User: The target is a STAS domain-containing protein from Thiomicrospira: MSSQVTLPENLTIHHINDHFAELKQSILSENENLVFDAGQIDSIDTSGLQMLLALVENLKSREVSFNWQNVNSTLKDNALNIGLVSQLQLQ
The starting minibinder is: MSYEETFRLLIRDIRERFGKDAEIEYEEGEILAMIVTVPEKYTEEVEKIARNHAKKYGVKKRDFYLWVVKVPGKGKSTVYVLFVDWDKPSNNQ

Predicted structure:
């Protein structure tokens, strides 16, 4: 069964720590499958994308599979702009 | 040395080396994140300083993240650095 992690609205440097303790705990509690729900993301910068990469790299290192739901243009366009679409698995 | 102390030392050392040429924005918390904007000619040096600090002071490879974005038409680069201590328990209170 997949667990779902809902990403917060604001993933920019001055807000990156607002929810990270919860995200970290959610990531570390999953051993099989995780689904990122990106539908709430309203603002993201390169620091936020790098935080997402850190989450994804942790899952990969523990061989936990993941996928994305509700990917919006805010996330996808910003990931495209800095070349992270493939690393984040935003196909 | 803690990740927080290493992070603060990195900020100090970048400021001392580059002065006004480095614009730094940062946040401290569960993620230690900084954005360093410098003239493009200094990009590799900033990268090297950040990687050497992480290595010297024991920030694990899997806890260190660095990304460079060139600013087209402005002759500057932005270096993003994150430390995340994955082994440290989170404080949720």
């Amino acid at each position: 069964m997949s667990s779902q992690v809902t990403l917060p609205e604001n993933l920019t440097i001055h807000h990156i720590n607002d929810h990270f303790a919860e995200l970290k705990q959610s990531i570390l509690s999953e051993n099989e499958n995780l689904v990122f729900d990106a539908g709430q993301i309203d603002s993201i910068d390169t620091s936020g994308l790098q935080m997402l990469l850190a989450l994804v790299e942790n899952l990969k290192s523990r061989e936990v599979s993941f996928n994305w739901q509700n990917v919006n243009s805010t996330l996808k366009d910003n990931a495209l702009n800095i070349g992270l679409v493939s690393q984040l698995q935003l196909q | 040395m803690s990740y927080e102390e290493t992070f603060r030392l990195l900020i100090r050392d970048i400021r001392e080396r580059f002065g006004k040429d480095a614009e730094i924005e940062y946040e401290e918390g569960e993620i230690l994140a900084m954005i360093v904007t410098v003239p493009e000619k200094y990009t590799e040096e900033v990268e090297k300083i950040a990687r050497n600090h992480a290595k010297k002071y024991g920030v694990k490879k899997r806890d260190f993240y660095l990304w460079v974005v060139k600013v087209p038409g402005k002759g500057k680069s932005t270096v993003y650095v994150l430390f995340v201590d994955w082994d440290k328990p989170s404080n949720n209170q």
Where do they meet?

Expert: All structures and binding effects here are computed, not measured. The binder's strands cover target Ile13, His14, Thr46, Gln50 and Ile82, while its loops reach a helical surface around target Phe20 and Lys24. Each mutant is built on the best design so far and compared with it.

User: Classify Gly29→Val + Val69→Phe as affinity-enhancing, affinity-reducing or neutral.

Expert: Strongly affinity-reducing, as predicted. Phe69 rests against target Ile82, which valine only grazed, but binder Glu27 loses target His14. Val29, like glycine, only brushes target Asn17 and may strain its loop, though neither change is isolated.

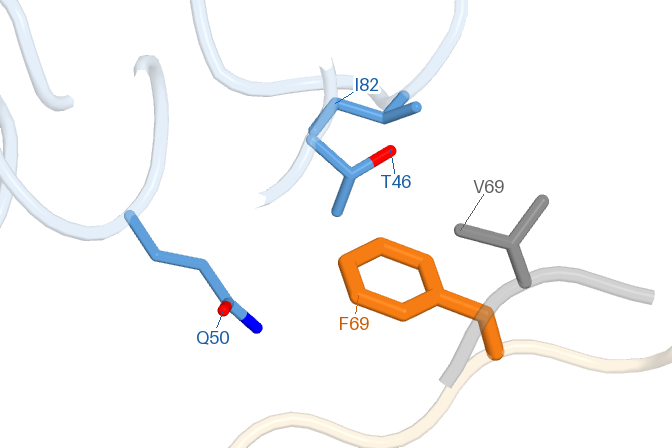
Val69→Phe near target Thr46, Gln50 and Ile82, with the old side chain gray, the new orange and target residues blue. In every panel, a dashed line is a polar contact in that particular model; only those that persist from model to model count as bonds in the text.

User: Suppose Ile31→Asn + Leu82→Asn were introduced. What would happen?

Expert: Predicted binding would weaken greatly. Asn82 hydrogen-bonds to target Gln50, where leucine packed. Asn31 stays against target Ile16 and Phe20 but loses Met51, and its polar amide probably suits that greasy patch poorly.

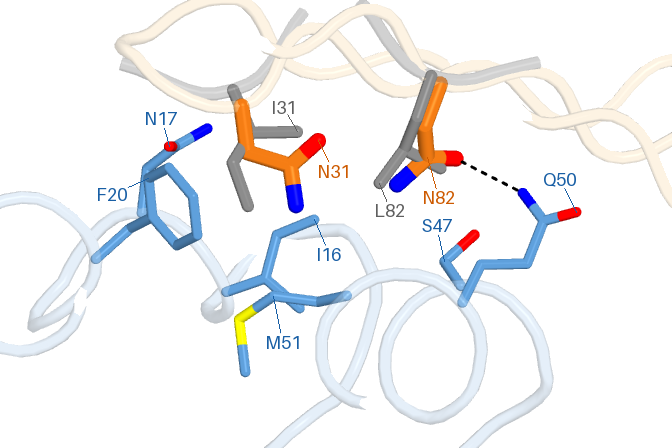
Ile31→Asn + Leu82→Asn with target Ile16, Phe20, Gln50 and Met51.

User: Does Glu30→Asn + Ala33→Trp sacrifice binding strength?

Expert: Yes, much predicted strength is lost. Asn30 lacks glutamate's salt bridge to target Lys24 and its packing against Phe20 and Ala21. Trp33 reaches beyond target Ile13 to Ser47 and Gln50, but its bulk may explain why binder Glu25 loses its contacts.

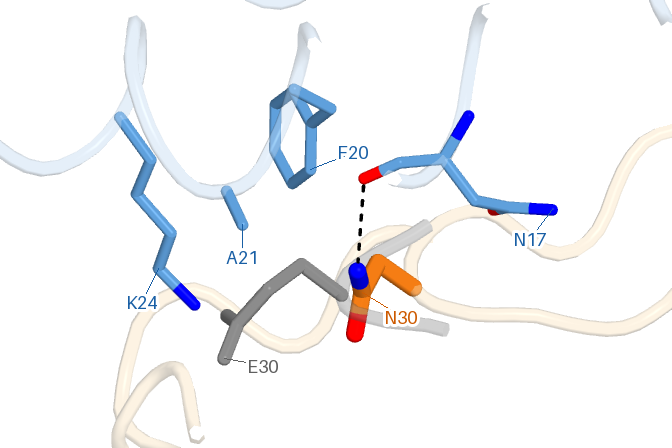
Glu30→Asn with target Asn17, Phe20, Ala21 and Lys24.

User: Your verdict on Glu27→Leu + Val81→Arg: help, hindrance or neither?

Expert: A large predicted hindrance. Leu27 lies against target Ile13, Ile16 and Asn17 but cannot keep glutamate's hydrogen bond to His14. Position 81 only skims the target either way, and binder Glu30 loses its salt bridge.

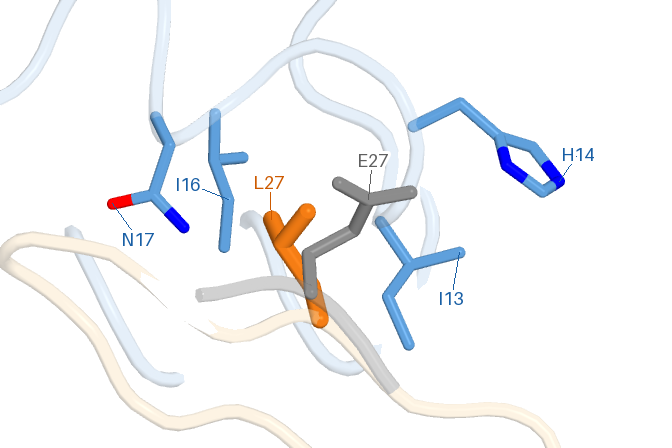
Glu27→Leu with target Ile13, His14, Ile16 and Asn17.

User: Would Glu27→Lys + Asn92→His be worth keeping?

Expert: No, modelled binding declines. The old side chains hydrogen-bond to target His14 and Gln25 respectively, whereas Lys27 hardly reaches the target and His92 makes no lasting contact.

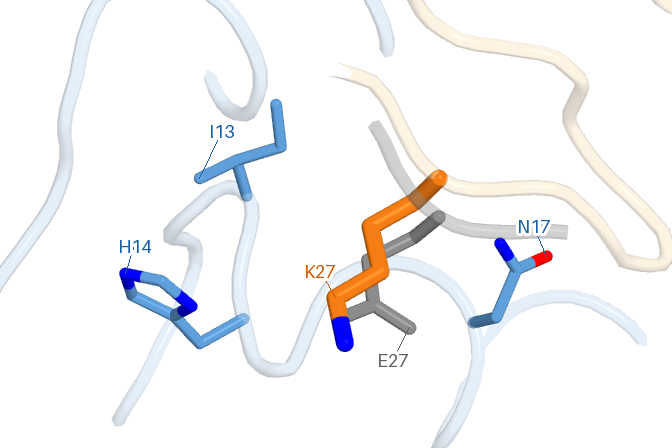
Glu27→Lys with target Ile13, His14 and Asn17.

User: Briefly: Leu66→Phe + Tyr80→Phe and binding?

Expert: Predicted to impair it. Without its hydroxyl, residue 80 keeps target Thr46 but trades Ser47 for Gln50. Position 66 loses its faint contact with target Gln50, and binder Tyr65 its backbone hydrogen bond there.

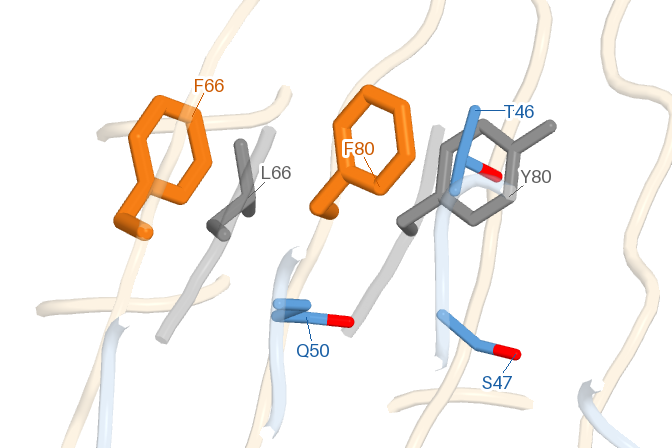
Leu66→Phe + Tyr80→Phe with target Thr46, Ser47 and Gln50.

User: How would you classify Glu25→His for affinity?

Expert: Affinity-reducing, by prediction. Glu25 sits against target Ile13 and hydrogen-bonds to His14, while histidine holds neither. This lone change suggests that a carboxylate is the better partner for the target's imidazole.

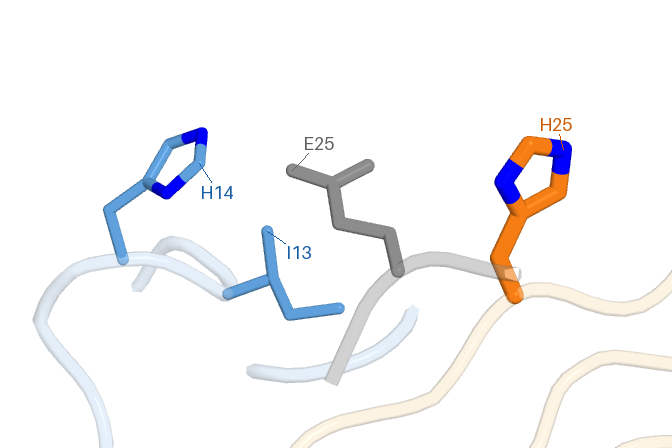
Glu25→His with target Ile13 and His14.

User: Suppose the binder carried Trp67→Phe + Leu82→Trp. What then?

Expert: Binding is expected to weaken. Phe67 keeps target Ile82 and Leu84 and adds Thr46, while binder Trp82 spreads from target Gln50 to Ile16, Ser47 and Met51. However, binder Glu25 and Glu27 lose packing against target His14, so added bulk may unsettle neighbouring contacts.

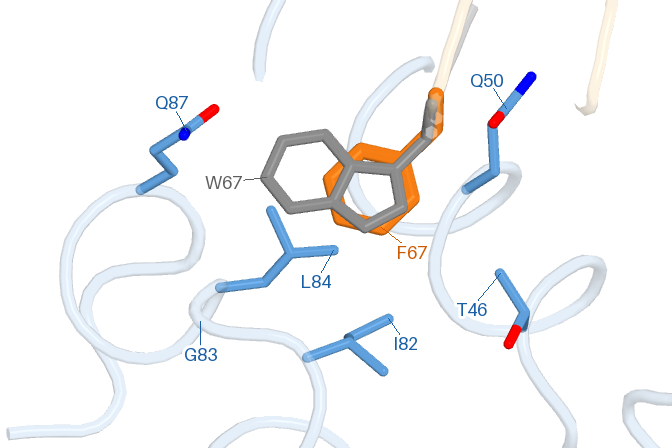
Trp67→Phe with target Thr46, Gln50, Ile82 and Leu84.

User: Does Glu28→Lys + Met34→Lys cost binding strength?

Expert: Yes, the predicted cost is large. Both positions have little target contact before or after, so their own contacts don't explain it. Binder Glu25 does lose target Ile13 and His14, suggesting an indirect effect.

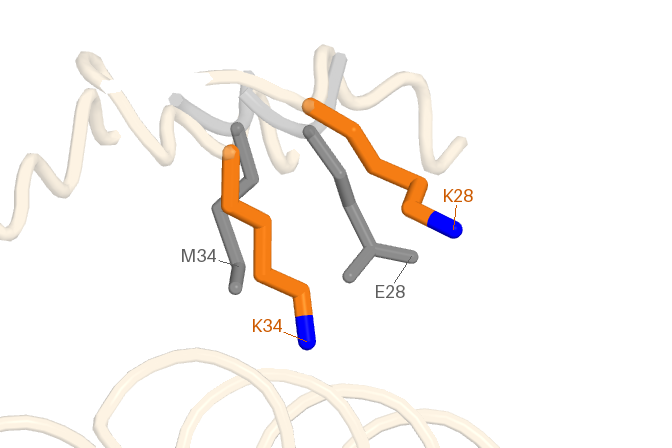
Glu28→Lys + Met34→Lys, with the old binder laid onto the new pose and no target residue close enough to draw.

User: Is Tyr80→Lys a help, a hindrance or neither?

Expert: A hindrance in the predictions. Lysine hydrogen-bonds to target Thr46 and, through its backbone, Gln50, but gives up tyrosine's packing against Ser47. Those bonds apparently don't make up for a broad, rigid ring.

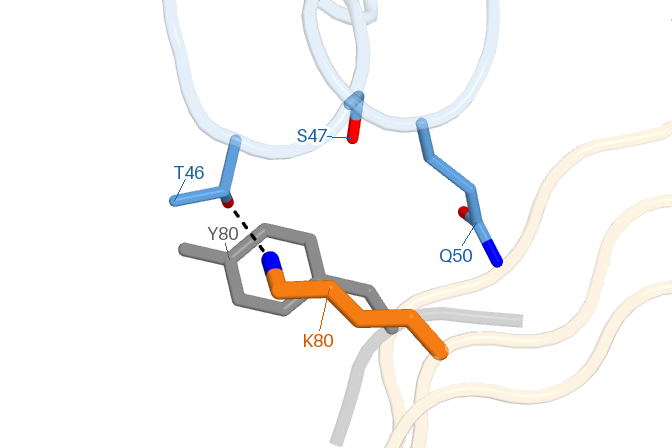
Tyr80→Lys with target Thr46, Ser47 and Gln50.

User: If Glu27→Arg were adopted, would it be worth keeping?

Expert: Yes, predicted binding improves, making this the best design so far. Arginine keeps target Ile13 but leaves His14, meeting Ser47 and hydrogen-bonding to Gln50. The pose shifts, and binder Glu25 loses its contacts. The long reach of the guanidinium may allow an arrangement that leucine and lysine don't.

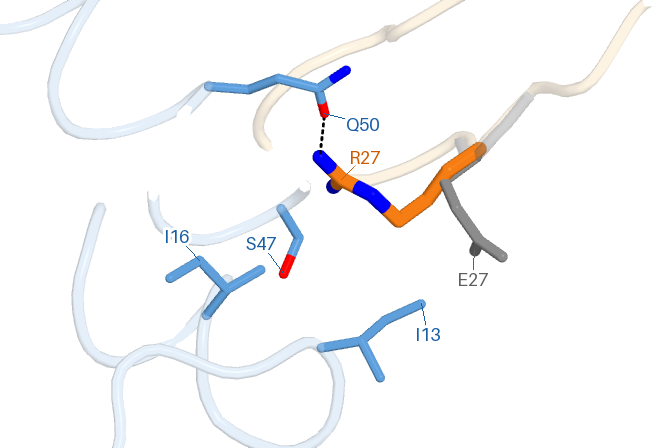
Glu27→Arg with target Ile13, Ser47 and Gln50, the old binder laid onto the new pose.

User: In short: Tyr80→Phe + Leu82→Glu and binding?

Expert: Computed binding suffers. Phe80 settles against target Ile82, which tyrosine only grazes in this pose. Binder Glu82 meets target Gln50 as leucine does, possibly burying an unpaired charge, but the contacts give no clear cause.

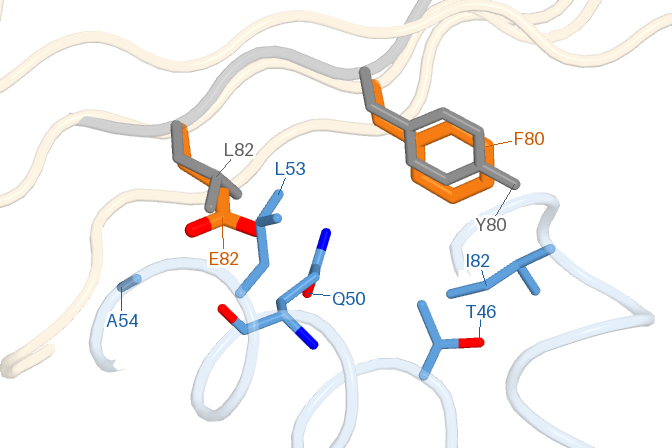
Tyr80→Phe + Leu82→Glu with target Thr46, Gln50 and Ile82.

User: Classify Ile35→Leu + Ser90→Gln: enhancing, reducing or neutral?

Expert: It reduces predicted affinity. Leu35 gains packing against target Ile13, while Gln90 loses serine's contact with target Gln25. The pose shifts, and binder Arg27 switches its hydrogen bond from target Gln50 to His14, so blame is hard to assign.

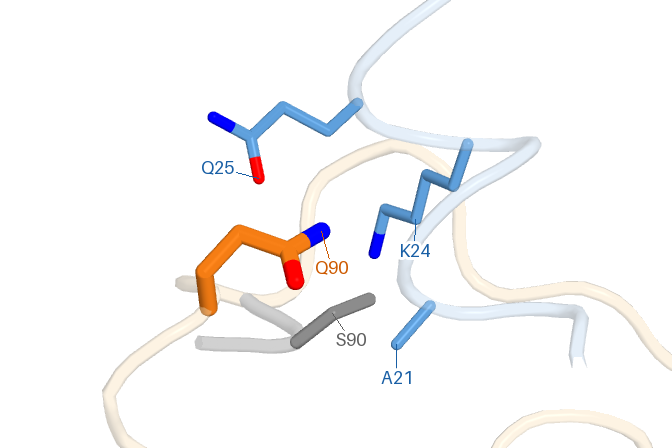
Ser90→Gln with target Ala21, Lys24 and Gln25.

User: Suppose Trp67→Gln + Val69→Glu were introduced. How would binding respond?

Expert: It is predicted to improve, and both changes carry forward. Gln67 gives up target Leu53 and Leu84 for Thr46 and Ile82, keeping a hydrogen bond to the latter's backbone. Glu69 retains valine's packing against target Ile82 and adds a hydrogen bond to Thr46. Polar groups may suit this patch, though the pose also shifts.

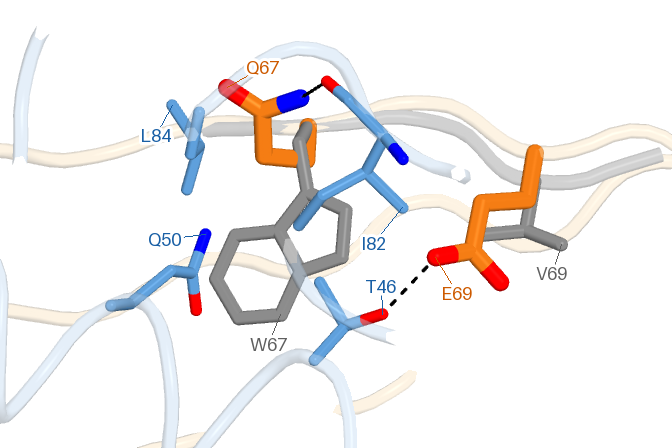
Trp67→Gln + Val69→Glu with target Thr46, Ile82 and Leu84, the old binder laid onto the new pose.

User: Does Arg27→Glu + Ile35→Ala sacrifice binding strength?

Expert: No, predicted strength improves, and this becomes the best design so far. Arg27 by now hydrogen-bonds to target His14; glutamate does too, and packs there instead of against Ile13. Ala35 largely withdraws from target Ile13, while binder Gln67 and Glu69 gain hydrogen bonds to target Gln50 and Asn81 respectively. The smaller alanine may let the sheet settle, but neither change is isolated.

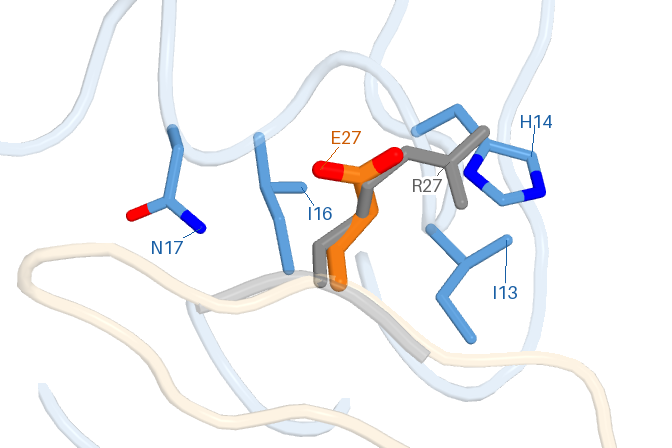
Arg27→Glu with target Ile13, His14, Ile16 and Asn17.

User: Your verdict on Gly29→Ala + Ala33→Ser: help, hindrance or neither?

Expert: Neither, by prediction, so it isn't kept. Ala29 sits closer against target Asn17, and Ser33 exchanges packing against target Ile13 for a hydrogen bond to Ser47, perhaps an even trade.

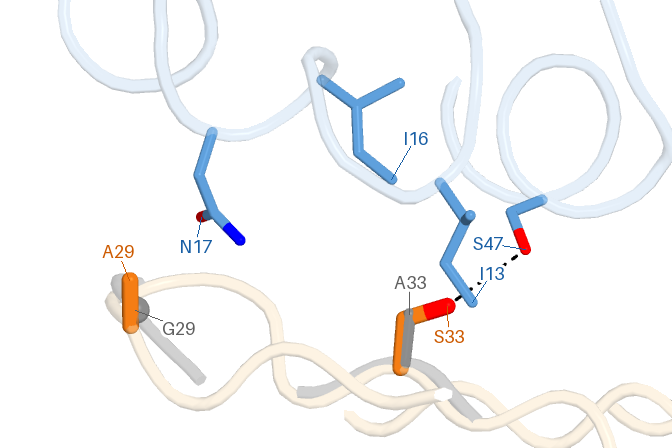
Gly29→Ala + Ala33→Ser with target Ile13, Asn17 and Ser47.

User: Is Glu27→Ser + Leu82→Thr worth adopting?

Expert: Not especially; modelled binding barely changes, and the best design so far stands. Ser27 replaces the bond to target His14 with bonds to Asn17 and the Ile13 backbone, which may compensate. Thr82 keeps leucine's packing against target Gln50 and adds a hydrogen bond.

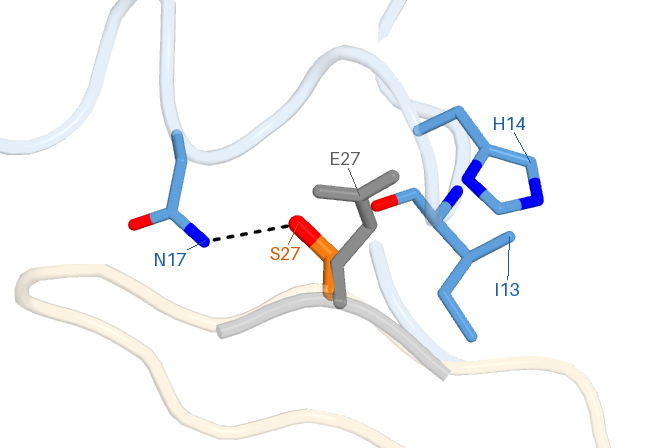
Glu27→Ser with target Ile13, His14 and Asn17.

User: Which design is best overall, and what does this target want?

Expert: The best carries Ile35→Ala + Trp67→Gln + Val69→Glu, with position 27 back to glutamate, and is predicted to bind far better than the start: MSYEETFRLLIRDIRERFGKDAEIEYEEGEILAMAVTVPEKYTEEVEKIARNHAKKYGVKKRDFYLQVEKVPGKGKSTVYVLFVDWDKPSNNQ

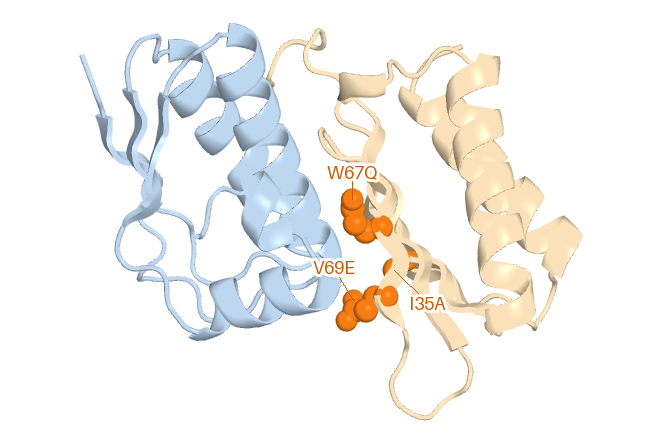
The final complex, with the target pale blue, the binder pale orange and side chains differing from the start as orange spheres.

The predictions favor a hydrophobic loop patch flanked by polar contacts. Binder Ile31 covers target Ile16, Phe20 and Met51, beside binder Glu30's salt bridge to target Lys24. Binder Trp86 also packs broadly across the helices, though no mutant tests it.

On the binder's strands, they favor Glu25 and Glu27 facing target His14, although position 27 also accepts arginine or serine, depending on its surroundings. Binder Gln67 and Glu69 together supply hydrogen bonds to target Gln50, Thr46 and Asn81. Small side chains fit at binder positions 33 and 35, tyrosine at 80, and leucine or threonine at 82.

They disfavor His25 and Lys80 in the binder. On the less certain evidence of paired changes, they also argue against a polar residue at 31, losing the acid at 30, tryptophan at 33 or 82, and lysines at 28 and 34.